A phenylalanine on a loop, next to a proline, is the most distinctive residue of this site on lysozyme. The helices around it add hydrophobic side chains and several arginines. A minibinder of 93 residues was altered against this surface, each time starting from the best design so far.

Target sequence: MKNLKDWIKKQEAFKSHPYLDTVGKLTIGWGRNIEDNGISKDEADYLFDNDFARCQRELAPFPWYVNSPQNVQDALMNMCFNLGIGRLLGFRKMIMALTAKDYTKAAIEALDSKWAEQVGQRAKDVALMMRQG

Starting binder sequence: SEEIEEEKKETIELIKSIKDSYAKKYKDDKNKRIRKAYKVVDEFLDGLLEEFEEEEDDEEIEELLDDFSDKLDKILTWFSKEVEEAEEEEEEQ

All structures were modeled, and the effects on binding are estimates that no experiment has tested. At the start, the binder's first helix ran from the target's R92 to the loop carrying P61 and F62. Its third helix lay along the target's R57, E58 and the stretch from I85 to L89.

## Position 68

The replacement F68→Y was predicted to boost binding. The phenylalanine, on the binder's third helix, had made no steady contact, whereas the tyrosine grazed the target's L89, G90 and R92. Its hydroxyl may suit the polar surroundings of the arginine, although the contacts were light and the binder's S69 and L72 lost their packing. Y68 was carried forward.

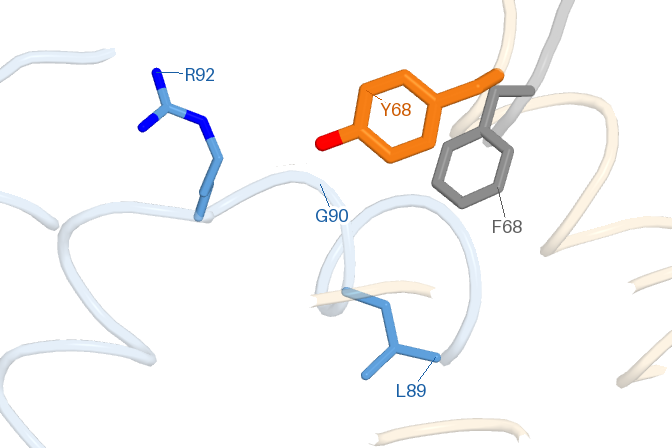
F68→Y near the target's L89, G90 and R92, with the old side chain in gray, the new one in orange and target residues in blue. Only one of the repeated predictions is pictured each time, with dashes for its possible hydrogen bonds; some don't hold up in repeat predictions, and the text doesn't count them.

## Positions 18 and 81

Together, I18→L and K81→D had a strongly negative predicted effect. On the first helix, leucine rested against the target's F62 and L89 as isoleucine had, while on the third, aspartate came just within reach of the target's R54. The binder's Y22 lost its contact with F62, but this design alone could not show which replacement was responsible.

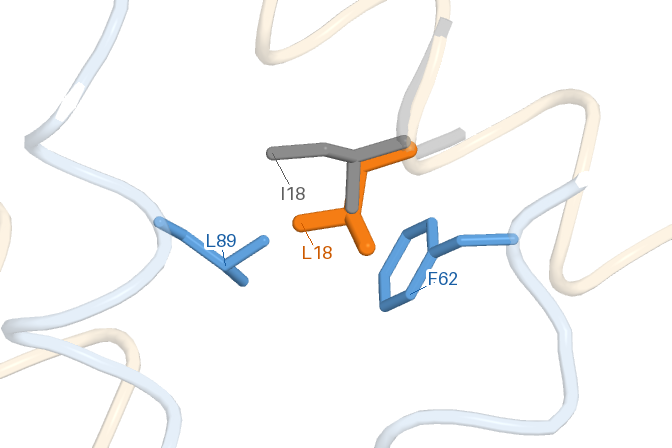
I18→L beside the target's F62 and L89.

## Positions 11 and 68

Combining T11→Q with Y68→H was predicted to diminish binding. Glutamine packed against the target's R92 and hydrogen-bonded to it, where threonine had only brushed it. However, histidine had no steady contact, and the binder's E7 lost its salt bridge to R92. The new hydrogen bond may not have repaid these losses.

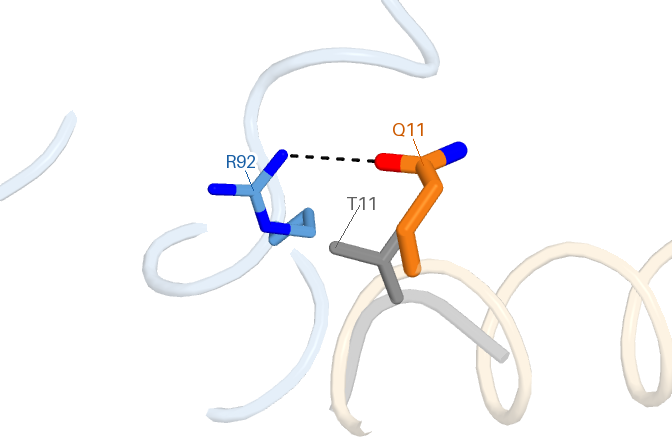
T11→Q next to the target's R92.

## Positions 70 and 73

The predicted effect of D70→P with D73→L was strongly negative. Proline gave up a salt bridge to the target's R87, and leucine traded a hydrogen bond to the backbone of the target's G86 for packing on F62 and I85. The binder shifted, losing contacts from its E10 and L14 to R92 and from its I18 to L89. Either a proline within the helix or a bulky group near the target's backbone could have unseated it.

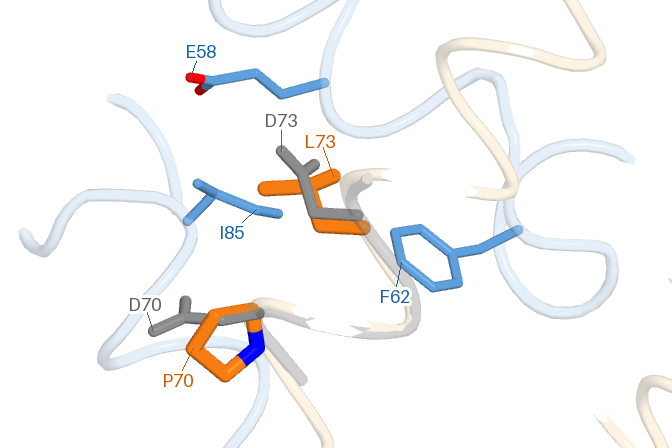
D73→L and D70→P, with the old binder laid onto the new pose, and the target's E58, F62 and I85.

## Position 80

S80→A was predicted to diminish binding. The serine had packed against the target's R54 and E58 and hydrogen-bonded to E58, whereas alanine kept only the packing on E58. The binder's T77 gained a hydrogen bond to that glutamate, but the serine hydroxyl still seemed the better match for this charged patch.

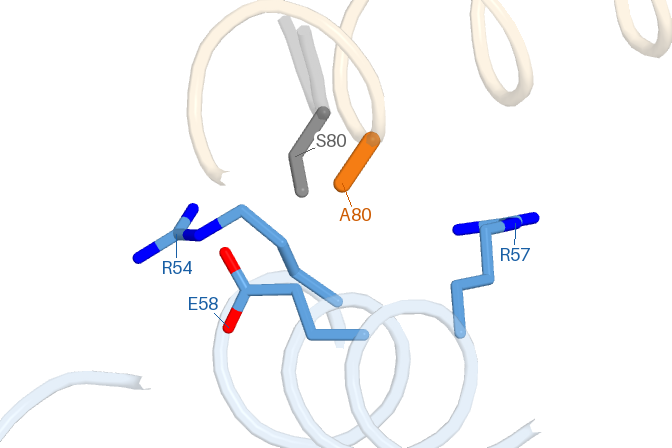
S80→A among the target's R54, R57 and E58.

## Positions 22 and 70

For Y22→L with D70→E, the predicted effect was negative. Tyrosine had covered the target's P61 and F62, but leucine reached only P61. Glutamate, despite keeping the charge, did not retain the salt bridge to the target's R87. Aromatic rings pack well on proline and phenylalanine, so the lost ring was a plausible cause, though not an isolated one.

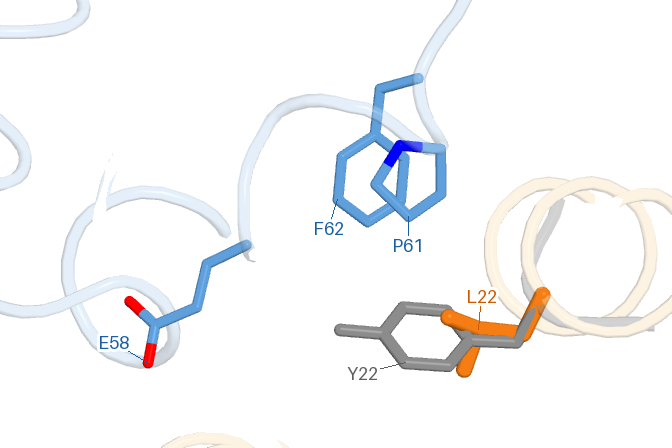
Y22→L with the target's E58, P61 and F62.

## Position 5

E5→R left predicted binding essentially unchanged. Neither side chain, near the start of the first helix, had a steady contact with the target, which probably explains why reversing the charge mattered so little. E5 was retained.

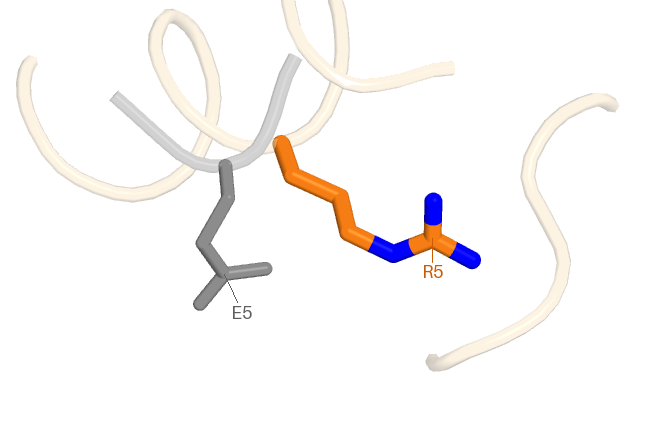
E5→R, with no target residue close enough to be drawn.

## Position 18

I18→K was predicted to diminish binding sharply. Isoleucine had packed against the target's F62 and L89, and with lysine the binder could not be placed reliably at all. Burying a charge between these hydrophobic side chains would probably be costly.

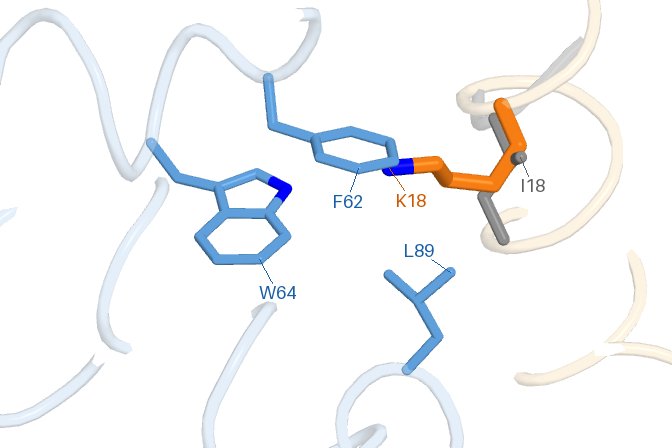
I18→K, laid onto the earlier design's pose, near the target's F62, W64 and L89.

## Position 81

On its own, K81→D had a roughly neutral predicted effect. Aspartate formed a salt bridge with the target's R54, where lysine had had no steady partner, while the binder's L14 lost its packing on the target's I95. An exposed ion pair competes with water and may add little. The replacement was not kept.

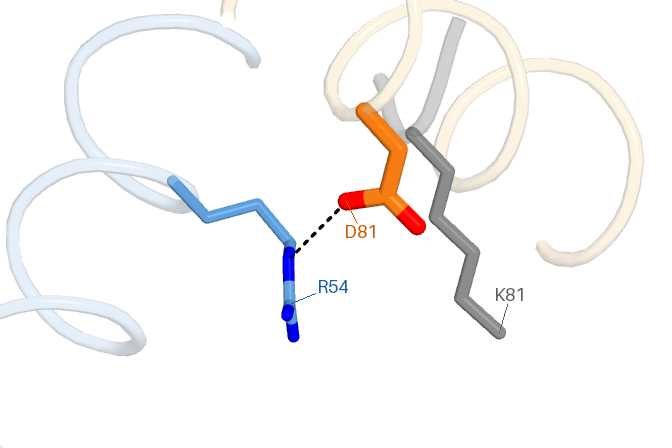
K81→D beside the target's R54.

## Position 18 again

The predicted effect of I18→L alone was strongly negative. Leucine still touched the target's F62 and L89, and the binder's Y68 even gained a hydrogen bond to R92, so the contacts did not explain the result. The branching of isoleucine may simply fit better. Since K81→D had been neutral, leucine probably also accounted for the loss when the two were paired.

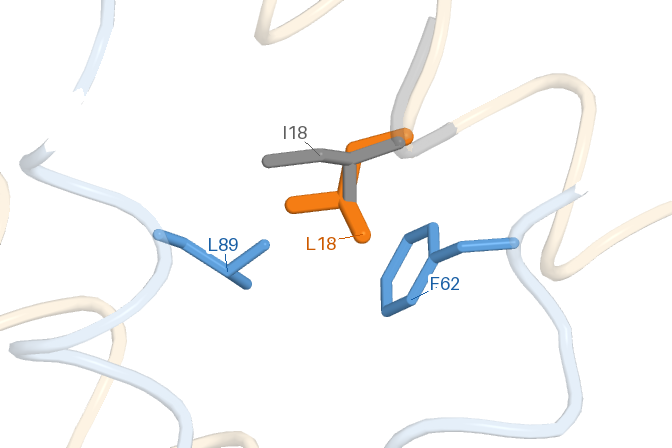
I18→L against the target's F62 and L89.

## Position 21

S21→A made little difference to predicted binding. Alanine, on the first helix, packed against the target's P61 and F62 just as serine had, suggesting that the hydroxyl was dispensable. The best design so far kept its serine.

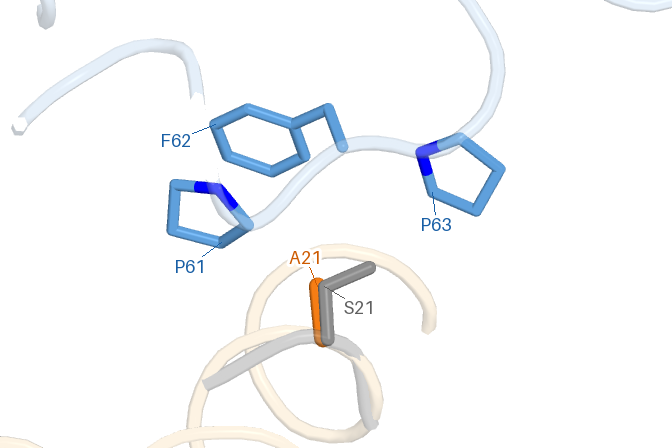
S21→A by the target's P61, F62 and P63.

## Positions 10 and 70

E10→Y together with D70→I was predicted to diminish binding greatly. Tyrosine lay against the target's R92 but lacked the glutamate's salt bridge to it and its packing on M96. Isoleucine lost the salt bridge to the target's R87. Stripping acidic partners from this basic surface was a likely cause, though the share of each replacement was unknown.

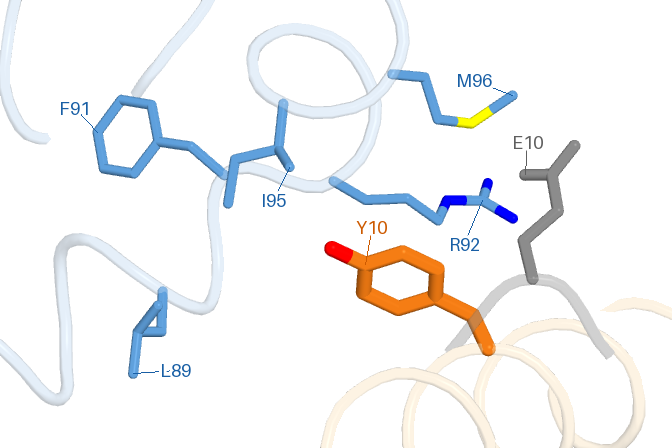
E10→Y near the target's R92, I95 and M96.

## Positions 26 and 73

With Y26→A and D73→I, the predicted effect was strongly negative. The tyrosine had lightly touched the target's R57 and P61, and the aspartate had hydrogen-bonded to the backbone of G86. The new design had no dependable position on the target. As with the earlier leucine, a bulky hydrophobic residue at 73 was a suspect, but losing the tyrosine may also have mattered.

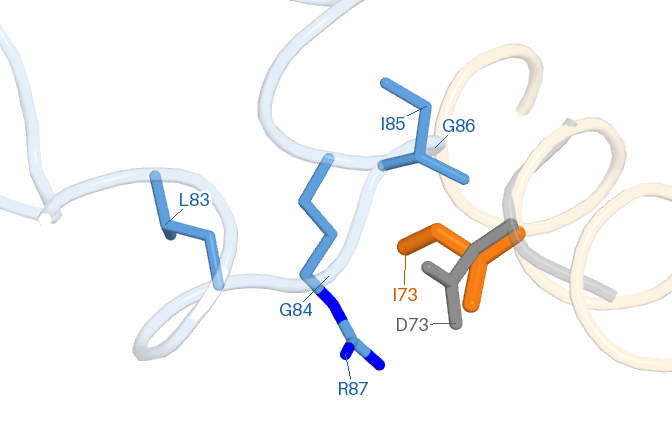
D73→I, laid onto the earlier design's pose, beside the target's G84, I85 and G86.

## Position 76

L76→K was predicted to diminish binding severely. The leucine had rested on the target's I85, and with lysine no convincing arrangement of the complex emerged. The charged group was presumably ill suited to this hydrophobic surface.

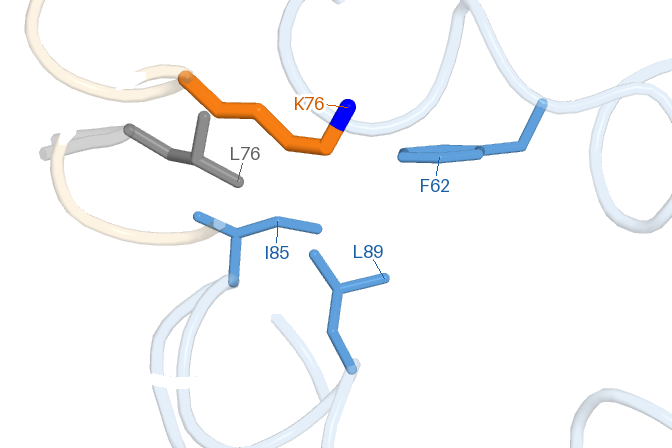
L76→K near the target's F62, I85 and L89.

## Positions 69 and 73

The pair S69→E and D73→G had a positive predicted effect. Glutamate packed against the target's R87 and G90, which serine had only skimmed. Glycine gave up the backbone hydrogen bond and sat lightly against the target's I85 and G86. The binder's T77 gained a hydrogen bond to E58, and its D70 lost the salt bridge to R87, so that bridge was evidently not essential. Glycine may have let the helix settle closer, with glutamate suiting the basic surroundings, but their roles were not separated. Both were carried forward.

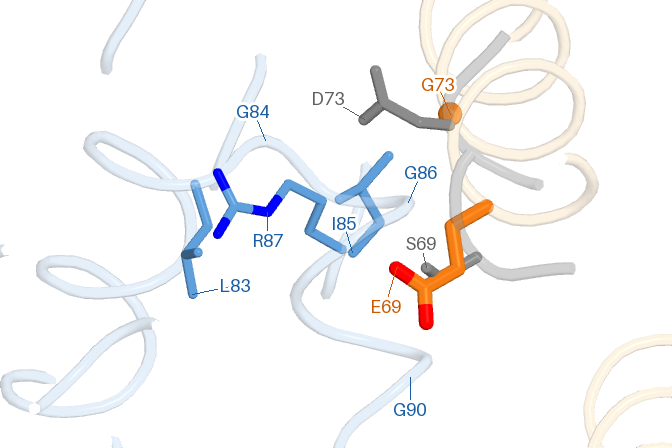
D73→G and S69→E along the target's I85, G86, R87 and G90.

## Position 76 again

L76→F was predicted to diminish binding. The ring packed on the target's L89 instead of I85, and the binder's T77 lost its hydrogen bond to E58. Hydrophobicity alone was apparently not enough, and phenylalanine may have been too large for the space.

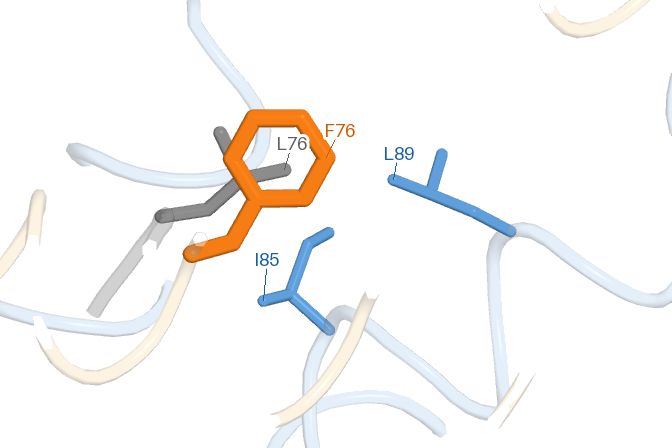
L76→F with the target's I85 and L89.

## Positions 10 and 69

For E10→K combined with E69→A, the predicted effect was strongly negative. Lysine put a positive charge beside the target's R92, where there had been a salt bridge. Alanine lost the glutamate's packing on R87 and G90, only grazing G86 and R87. Repulsion and lost packing could both have contributed.

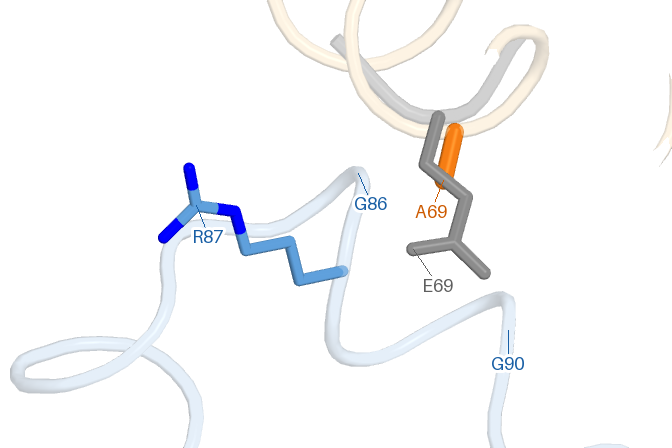
E69→A near the target's G86, R87 and G90.

## Positions 21 and 76

S21→A with L76→V was predicted to boost binding. Alanine only brushed the target's P61, F62 and P63, while valine kept the packing on I85 and added E58. Elsewhere, the binder's E10 gained a salt bridge to K93, its E84 replaced E87 as the partner of R57, and its Y26 replaced K25 against P61. Because S21→A had been neutral in an earlier background, the compact valine was the likelier source of the gain. Both replacements were kept.

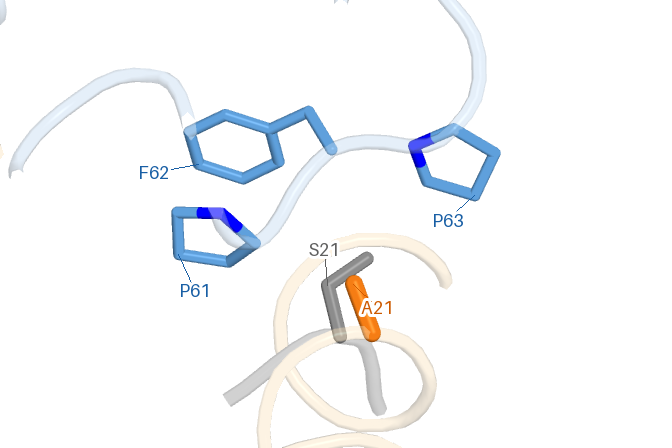
S21→A beside the target's P61, F62 and P63.

## Positions 77 and 84

T77→Y with E84→R had a negative predicted effect. Tyrosine exchanged a hydrogen bond to the target's E58 for packing on R54. Arginine still lay against the target's R57, but a salt bridge had become a meeting of like charges. Either lost polar interaction might explain the decline.

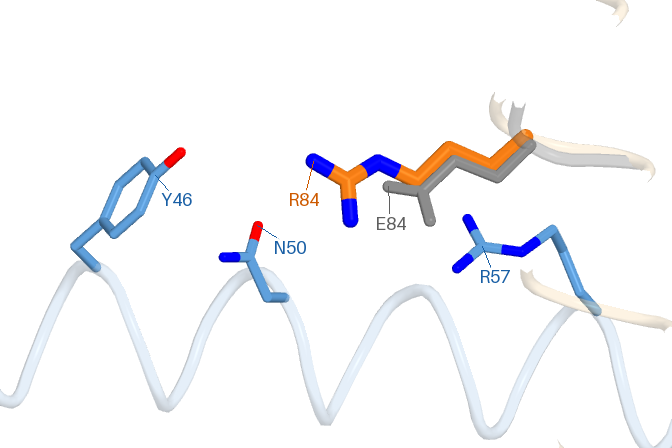
E84→R near the target's Y46, N50 and R57.

## What the site favored

The best design overall carried S21→A, F68→Y, S69→E, D73→G and L76→V. It was predicted to bind far better than the starting design, with a confidently modeled interface.

Final binder sequence: SEEIEEEKKETIELIKSIKDAYAKKYKDDKNKRIRKAYKVVDEFLDGLLEEFEEEEDDEEIEELLDDYEDKLGKIVTWFSKEVEEAEEEEEEQ

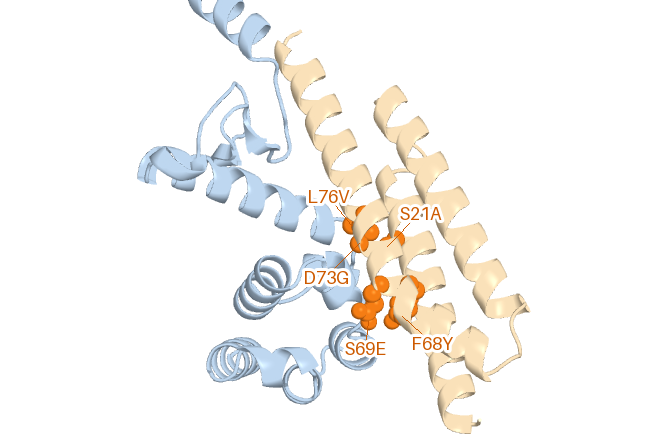
The final complex, with the target in pale blue, the binder in pale orange and the side chains that differ from the start as orange spheres.

The predictions favored a closely fitted hydrophobic center. Binder position 18 needed isoleucine against the target's F62 and L89, and position 76 did best with a compact aliphatic residue against I85. The binder's L14 and L72 extended this patch, and its Y22 and Y26 covered the target's loop. Position 21 accepted serine or alanine, and designs with glycine or aspartate at 73 fared far better than those with bulky hydrophobic residues there.

Around this center, the predictions favored acidic and hydroxyl-bearing side chains. The binder's E7, E10, T11 and Y68 engaged the target's R92, its E69 lay against G90, and its T77, S80 and E84 met R57 and E58. The models argued against lysine at 18 or 76, leucine at 18 and phenylalanine at 76. Less directly, because these came in pairs, they also discouraged proline within the third helix and positive charges facing the target's R92 or R57.